# Shaping a helical minibinder against CutA

The surface this binder covers on CutA, a bacterial cation tolerance protein, runs from an exposed helix, across the loop that follows it, to neighboring strands. It mixes nonpolar patches with glutamates and accessible backbone groups.

Target sequence: MDLLAVFTTVANQGQADALARAAVEQRLAACVQTEAVRSTYRWHDEVTCEPEVRLMFKTSRARYPALEVLLLEQHPYELPAVFALPVVGATPEYLAWLRESLSA

Starting binder, 94 residues with four helices: GEVTPADLAEAERIVPRIRERHARLRATGSEVAFRRAGGVTSPEQVAGQIVRKLRALLERYERAEDYDEEAVRYFQRRLHLYEIALRLLRERAQ

The predicted pose of the binder on its target:
């Protein structure tokens, strides 16, 4: 199983909770962690610093296309940041739990 | 593609979800969140955004060096359903 850590950010915890719940309920992520961050970026020719909430989804390469569609359908932003990092190793028991959590 | 009765039934279930998403976006009190959502003012605009994004996503996967047929079929299905939902929303807005 190819494990991925998928990241995106939203404006507040309520938005993050909604996405996390949807992803886990639909078995598109085994786990979603959130954390408060401050994002500095250029938007419409201004540099902005705003509080956001970052989500990390633990999922598989097989489930990633459907997770990407979920984010496209439900993400509150027009241009959300969405990217994935490969997880190069994990303990056998953790991988077994992930497989069970992502299985229909 | 051709619109089957099953396609129409699924699209009918998508329509209220688009309306709910539109309502939640309008209820947001955050200026940042509203700006980041593109300032959409109708369910048709929300559906239009989703359709455009699904088309771009499908094109990316179709051109990928590591072609994933299962993902392409999934995106084609979702795109088809959202195109039907957008048509229904436009027809009902007139």
């Amino acid at each position: 199983m190819d494990l991925l850590a998928v990241f995106t950010t939203v404006a507040n915890q309520g938005q993050a909770d909604a996405l996390a719940r949807a992803a886990v309920e639909q078995r598109l992520a085994a786990c979603v962690q959130t954390e408060a961050v401050r994002s500095t970026y250029r938007w419409h020719d201004e540099v902005t610093c705003e509080p956001e909430v970052r989500l990390m989804f633990k999922t598989s390469r097989a489930r990633y296309p459907a997770l990407e569609v979920l984010l496209l359908e439900q993400h509150p932003y027009e241009l959300p940041a969405v990217f994935a990092l490969p997880v190069v190793g994990a303990t056998p028991e953790y991988l077994a739990w992930l497989r069970e959590s992502l299985s229909a | 593609g051709e619109v089957t009765p099953a396609d129409l039934a699924e699209a009918e279930r998508i329509v209220p979800r688009i309306r709910e998403r539109h309502a939640r976006l309008r209820a947001t009190g955050s200026e940042v969140a509203f700006r980041r959502a593109g300032g959409v003012t109708s369910p048709e605009q929300v559906a239009g955004q989703i359709v455009r994004k699904l088309r771009a996503l499908l094109e990316r996967y179709e051109r990928a060096e590591d072609y994933d047929e299962e993902a392409v079929r999934y995106f084609q299905r979702r795109l088809h359903l959202y195109e039907i939902a957008l048509r229904l929303l436009r027809e009902r807005a007139q």

The structures and outcomes here are all computed, so each effect on binding is a prediction, presumably a sensible one, rather than a measurement. Each step alters the best design so far. CutA residues are marked as the target's, and all others belong to the binder.

## Around the target's helix and loop

Problem 1. Ala71, on binder helix 4, rests against target Pro65. What does p.Ala71Tyr do?

Solution. Predicted affinity decreases, and alanine stays. The variant cannot be placed reliably on the target, perhaps because a phenol ring needs more room than this spot offers.

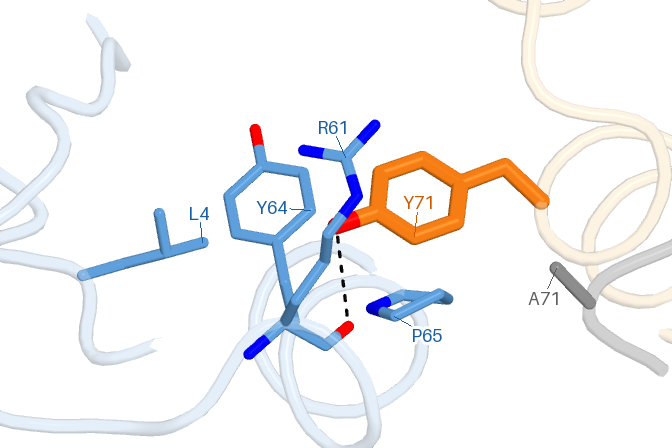
The p.Ala71Tyr replacement near target Tyr64 and Pro65, with the old side chain gray, the new one orange and target residues blue. The close-ups each come from a single predicted structure, whose polar contacts are dashed; a bond that most other predictions lack is treated as absent in the text.

Problem 2. Ala37, on binder helix 2, grazes target Pro76, Tyr77 and Glu78, while Asp68, in a binder loop, just reaches target Pro65. How do p.Ala37Ile and p.Asp68Phe fare together?

Solution. The pair makes a poorer predicted binder and is dropped. Its binding mode is uncertain. Extra bulk may crowd either site, but the two effects cannot be separated.

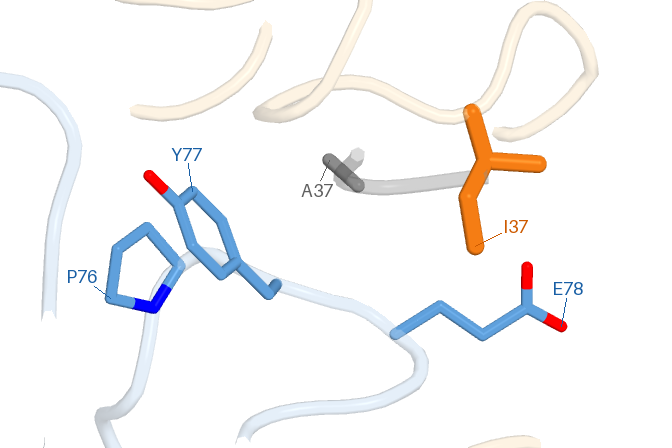
The p.Ala37Ile replacement, laid onto the earlier design's pose, beside target Pro76, Tyr77 and Glu78.

Problem 3. Val32, on binder helix 2, lies against target Glu50. Tyr61, on helix 3, covers target Pro65 and hydrogen bonds to target Glu68. What follows from p.Val32Asn with p.Tyr61Ile?

Solution. The predicted loss is large, and neither is kept. No dependable arrangement of the complex emerges. Disturbed packing at either position, or the missing tyrosine hydroxyl, could be responsible.

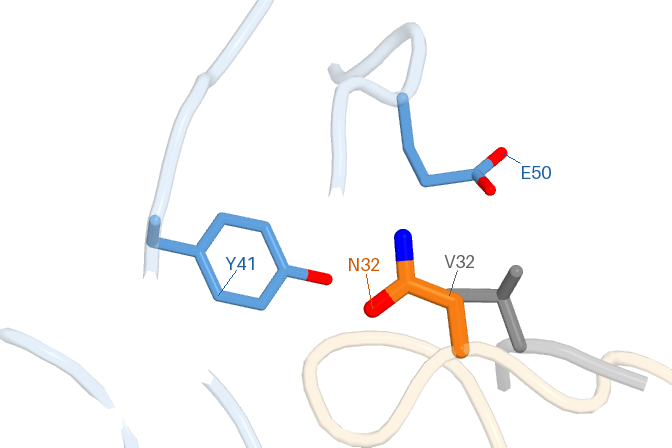
The p.Val32Asn replacement, superimposed on the earlier pose, near target Tyr41 and Glu50.

Problem 4. Arg21, on binder helix 1, hydrogen bonds to the backbone of target Glu73, Gln74 and His75, and leans on that glutamine. What happens with p.Arg21Leu?

Solution. Predicted affinity increases greatly, and Leu21 is carried forward. It gives up the hydrogen bonds but still lies against target Gln74. Elsewhere, Ile50 meets target Glu73, Lys53 bonds to the backbone of target Leu72, and Arg52 takes over from Lys53 at the backbone of target Glu78. A compact, uncharged side chain may let the binder settle more favorably.

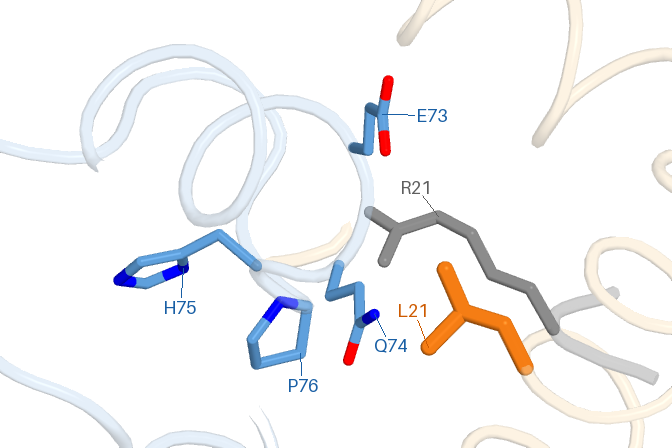
The p.Arg21Leu replacement beside target Glu73, Gln74, His75 and Pro76.

Problem 5. Phe75, on binder helix 4, sits against target Pro65 and Val69. How does this patch respond to p.Phe75Trp?

Solution. The variant is expected to be a weaker binder and is set aside. Tryptophan retains those contacts and adds a hydrogen bond to the backbone of target Pro65, but the cost of fitting its larger ring may outweigh that bond.

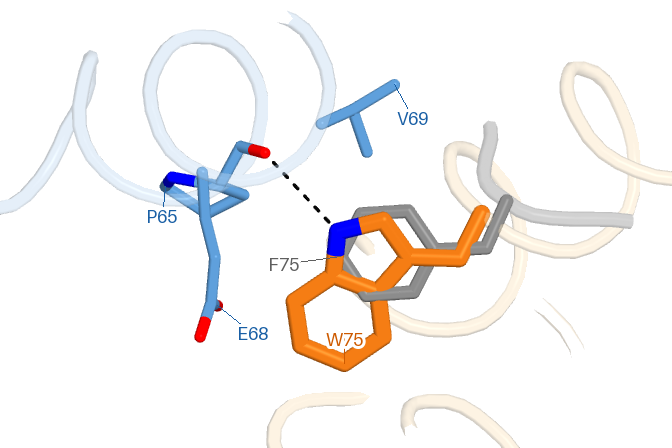
The p.Phe75Trp replacement with target Pro65, Glu68 and Val69.

Problem 6. On binder helix 3, Lys53 hydrogen bonds to the backbone of target Leu72 and Tyr77 and lies along target Leu72 and Pro80. Leu54 touches target Val69. What comes of p.Lys53Glu with p.Leu54Met?

Solution. Predicted affinity decreases sharply, so both are discarded. The complex has no trustworthy geometry. Glutamate cannot donate lysine's hydrogen bonds and brings negative charge near target Glu78, a plausible cause, although methionine may contribute.

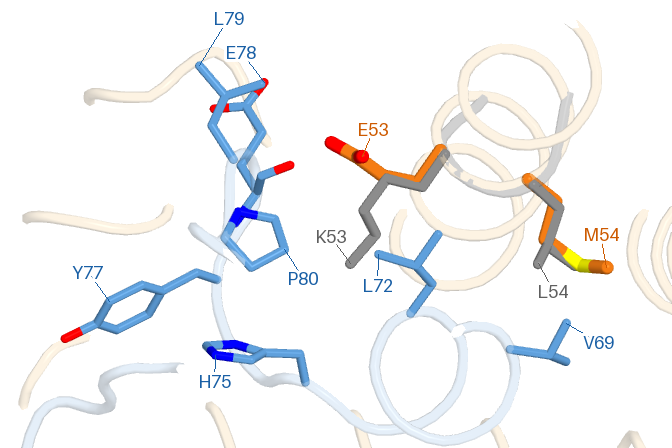
The p.Lys53Glu and p.Leu54Met replacements, laid onto the earlier pose, near target Val69, Leu72, Tyr77 and Glu78.

Problem 7. Ala37 lies at the fringe of target Pro76, Tyr77 and Glu78. What is the effect of p.Ala37Gln alone?

Solution. It brings a predicted loss, and alanine remains. Glutamine only brushes target Gln15, Pro76 and Glu78, so it probably takes up space without finding a partner for its amide.

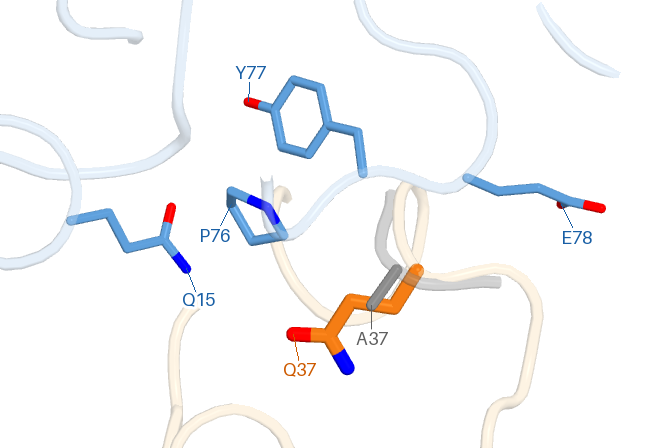
The p.Ala37Gln replacement near target Gln15, Pro76, Tyr77 and Glu78.

Problem 8. Leu21 rests on target Gln74. What does p.Leu21Asn, similar in size but polar, do here?

Solution. This is a poorer predicted binder, so leucine stays. Asparagine makes only glancing contact with target Glu73 and Gln74, which suggests that nonpolar surface is useful at this position.

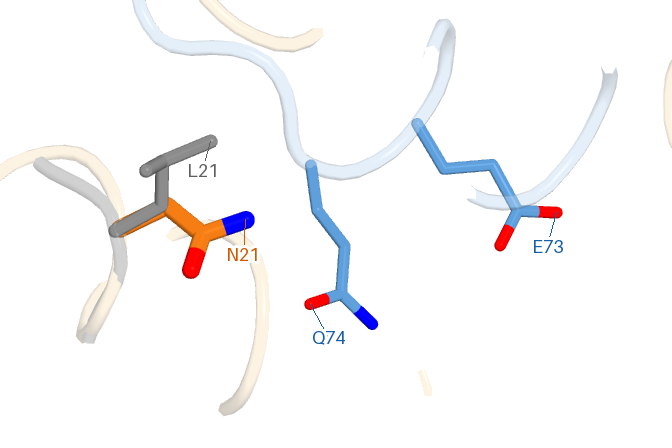
The p.Leu21Asn replacement beside target Glu73 and Gln74.

## From the target's strands to its helix

Problem 9. Arg36, on binder helix 2, forms a salt bridge with target Glu52, lies against target Tyr77 and shares a backbone hydrogen bond with target Glu78. How does p.Arg36Leu fare?

Solution. It is expected to be a much weaker binder and is rejected. Leucine touches target Tyr41 and Tyr77 and keeps the backbone bond, but the salt bridge disappears. Arg52 and Lys53 also lose their bonds to the backbone of target Glu78 and Leu72, respectively. Nonpolar packing apparently cannot stand in for arginine's reach and charge.

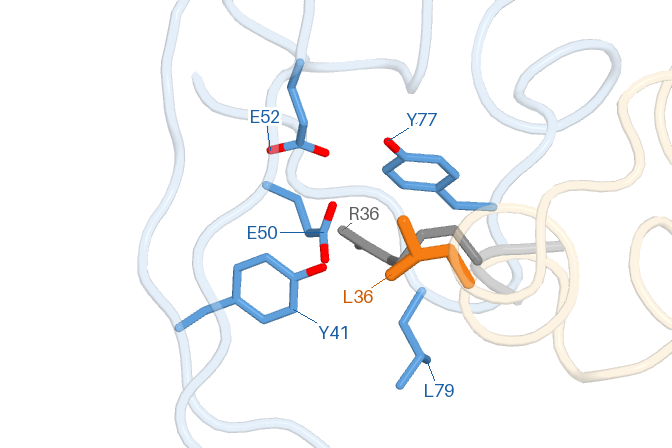
The p.Arg36Leu replacement among target Tyr41, Glu52 and Tyr77.

Problem 10. Phe75 still presses on target Pro65 and Val69. What follows from p.Phe75Ile?

Solution. There is a large predicted gain, and Ile75 joins the best design so far. Isoleucine scarcely reaches target Val69, so its contacts do not explain the result. Together with the tryptophan variant, it suggests that large rings crowd this part of the interface.

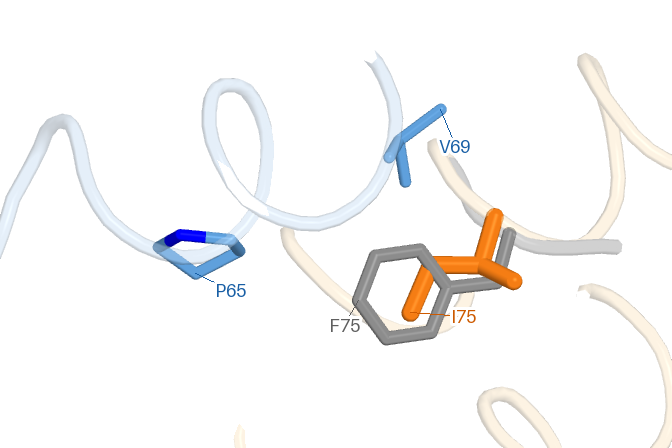
The p.Phe75Ile replacement facing target Pro65 and Val69.

Problem 11. Gln49, on binder helix 3, lies alongside target Glu78. What happens with p.Gln49Val?

Solution. Predicted affinity decreases greatly, and glutamine is retained. Valine still touches target Glu78, but Arg52 trades its bond to that residue's backbone for a salt bridge. Arg35 loses a salt bridge to target Glu50, and Arg36 a bond to the backbone of target Leu79. Glutamine may help organize this polar network.

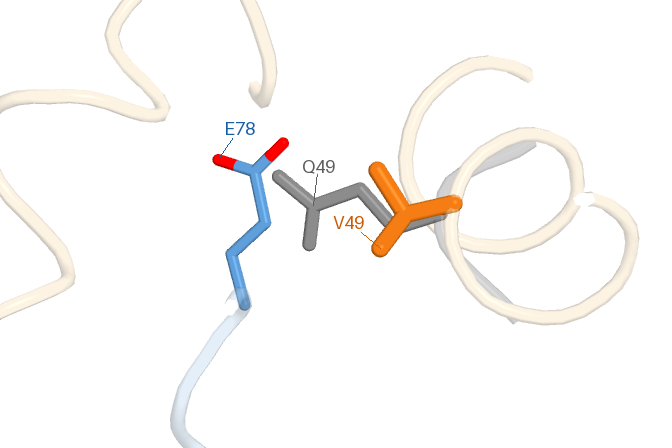
The p.Gln49Val replacement next to target Glu78.

Problem 12. Leu25, on binder helix 1, covers target Pro76. Tyr82, on helix 4, both leans on and hydrogen bonds to target Glu73. What do p.Leu25Ile and p.Tyr82Asn do together?

Solution. The result is a better predicted binder, and both are carried forward. Ile25 keeps the proline contact and Asn82 the hydrogen bond. Arg17 now lies against target Glu73 and Gln74, forming a salt bridge with the former, while Arg35 and Arg36 lose their links to target Glu50 and Leu79. Removing the ring may make room for Arg17, though neither replacement can be credited alone.

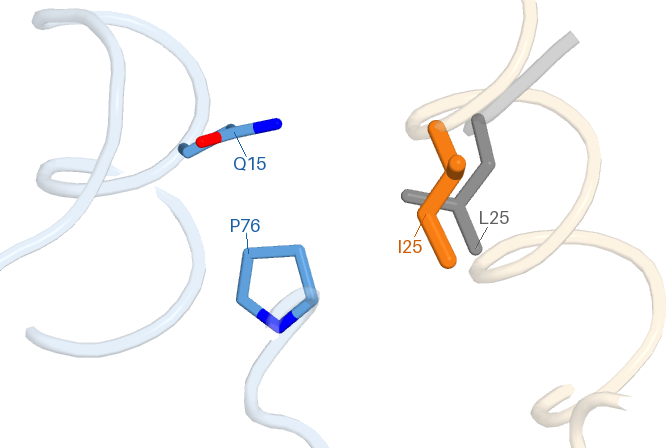
The p.Leu25Ile replacement with target Gln15 and Pro76.

## The target's helix face and the borders of its loop

Problem 13. Leu57, on binder helix 3, contacts target Glu68 and Leu72. What is the effect of p.Leu57Ala?

Solution. Predicted affinity is about the same, and leucine stays. Alanine hardly reaches either residue, while Tyr61 now rests against target Glu68, possibly compensating.

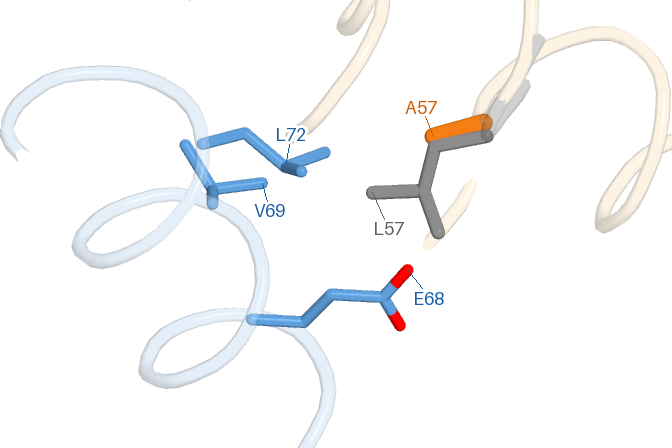
The p.Leu57Ala replacement opposite target Glu68, Val69 and Leu72.

Problem 14. Ala37 skims target Pro76, Tyr77 and the acidic Glu78. What does the positive charge of p.Ala37Lys bring?

Solution. It brings a predicted loss and is not kept. Lysine only grazes target Pro76 and Glu78, forming no salt bridge. Thr28 gains a hydrogen bond to target Gln15, but Arg24 leaves target Ala18 and Lys53 loses its bond to the backbone of target Leu72. The longer side chain may nudge the binder out of place.

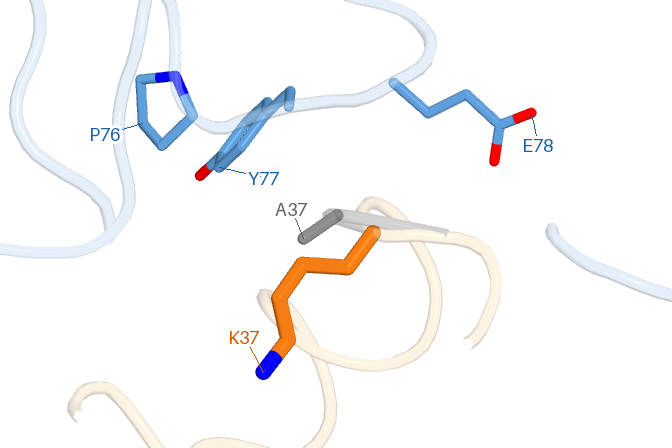
The p.Ala37Lys replacement beside target Pro76, Tyr77 and Glu78.

Problem 15. Arg24, on binder helix 1, lies over target Gln15 and Ala18, and Ala71 meets target Pro65. How do p.Arg24Ser and p.Ala71Gly fare?

Solution. Little changes in predicted affinity, and neither is adopted. Serine just brushes target Gln15, as glycine does target Pro65, while Leu21 picks up target His75. The diminished contacts seem dispensable, unless opposing effects cancel.

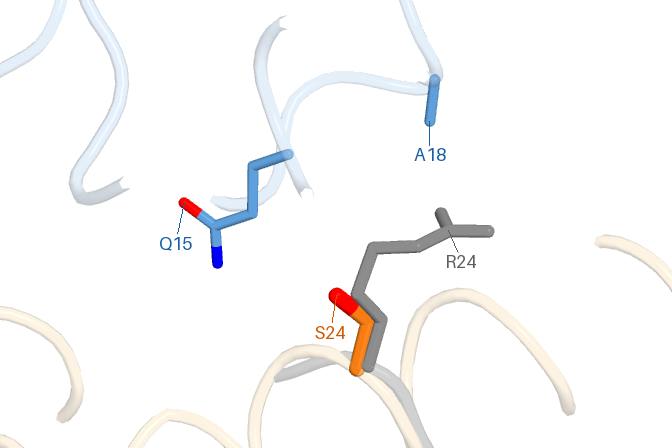
The p.Arg24Ser replacement near target Gln15 and Ala18.

Problem 16. Ala37 borders the target's Pro76 to Glu78 stretch, and Ala71 sits on target Pro65. What comes of p.Ala37Pro with p.Ala71Phe?

Solution. The pair gives a far poorer predicted binder and is dropped. Proline stays at the fringe of the loop, and phenylalanine contacts target Pro65 and Val69. Arg35 takes over the salt bridge to target Glu52 from Arg36, and Val32 leaves target Glu50. Proline may distort binder helix 2, the ring may act as a wedge, or both.

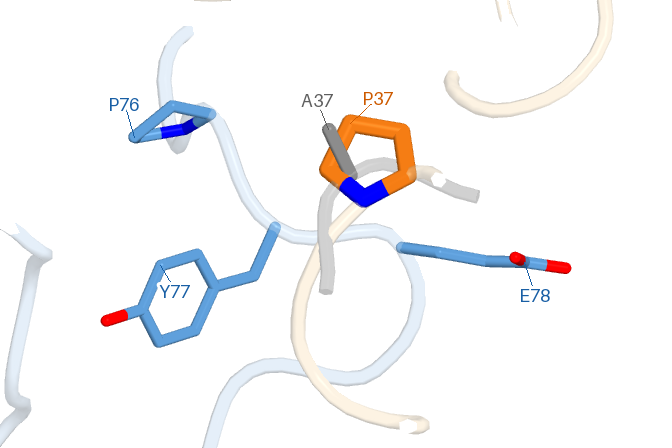
The p.Ala37Pro replacement with target Pro76, Tyr77 and Glu78.

Problem 17. On binder helix 3, Arg60 forms a salt bridge with target Glu68, while Tyr61 hydrogen bonds to that glutamate and covers target Pro65. What follows from p.Arg60Val with p.Tyr61Gln?

Solution. The variant is expected to bind about as well, and the best design so far stands. Neither new residue keeps a lasting contact with the target. Exposed polar pairs compete with water, so these may contribute little. This casts some suspicion on p.Val32Asn in step 3, although both the residue at 61 and the surrounding design differ.

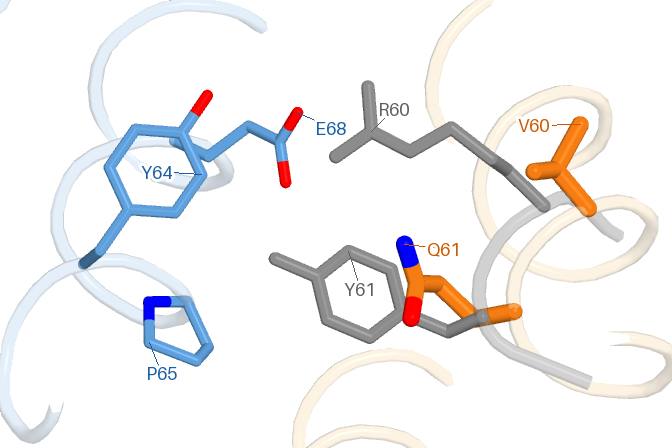
The p.Arg60Val and p.Tyr61Gln replacements near target Tyr64, Pro65 and Glu68.

Problem 18. Leu21 now touches target Gln74 and Pro76. What does p.Leu21Thr do?

Solution. Predicted affinity holds roughly steady, and leucine is retained. Threonine lightly contacts target Gln74, His75 and Pro76. Arg17 loses its salt bridge to target Glu73, while Arg36 bonds to the backbone of target Leu79. That exchange may balance out, and threonine's methyl group may offer nonpolar surface that asparagine lacks.

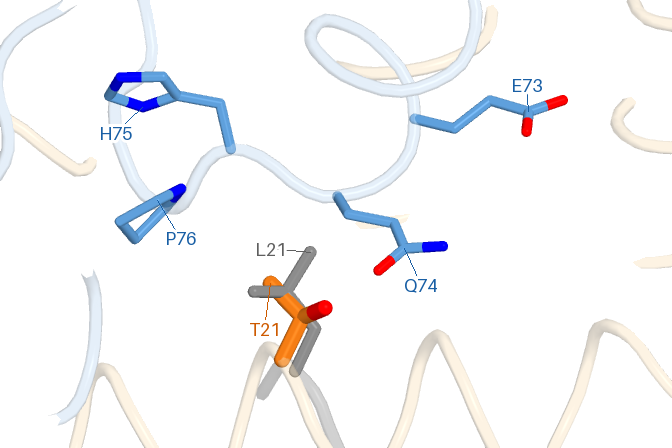
The p.Leu21Thr replacement beside target Glu73, Gln74, His75 and Pro76.

## The whole interface

The overall best design comes from step 12. It carries p.Arg21Leu, p.Leu25Ile, p.Phe75Ile and p.Tyr82Asn, has a confidently modelled interface, and is expected to be a much stronger binder than the start.

Final sequence: GEVTPADLAEAERIVPRIRELHARIRATGSEVAFRRAGGVTSPEQVAGQIVRKLRALLERYERAEDYDEEAVRYIQRRLHLNEIALRLLRERAQ

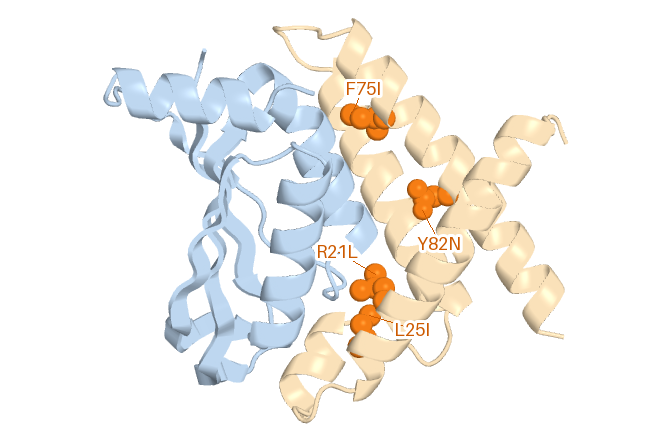
The final complex, with the target pale blue, the binder pale orange and side chains that differ from the start as orange spheres.

What does CutA want from a binder? The predictions favor a polar grip on its loop and strands: Arg36 reaching target Glu52, Gln49 beside target Glu78, and probably Lys53 bonding to target backbone, though that lysine is changed only as part of a pair. Near target Gln74, they favor leucine at binder position 21, with threonine tolerated. Ile25 on target Pro76 and Asn82 at target Glu73 are favored together.

Facing target Pro65 and Val69, the predictions favor modest size, with a small residue at binder position 71 and isoleucine at 75. Binder positions 24, 57, 60 and 61 appear more forgiving. The choices to avoid in the binder are aromatic rings at 71 or 75, side chains larger than alanine at 37, arginine or asparagine at 21, and nonpolar substitutes for the long polar side chains at 36 and 49.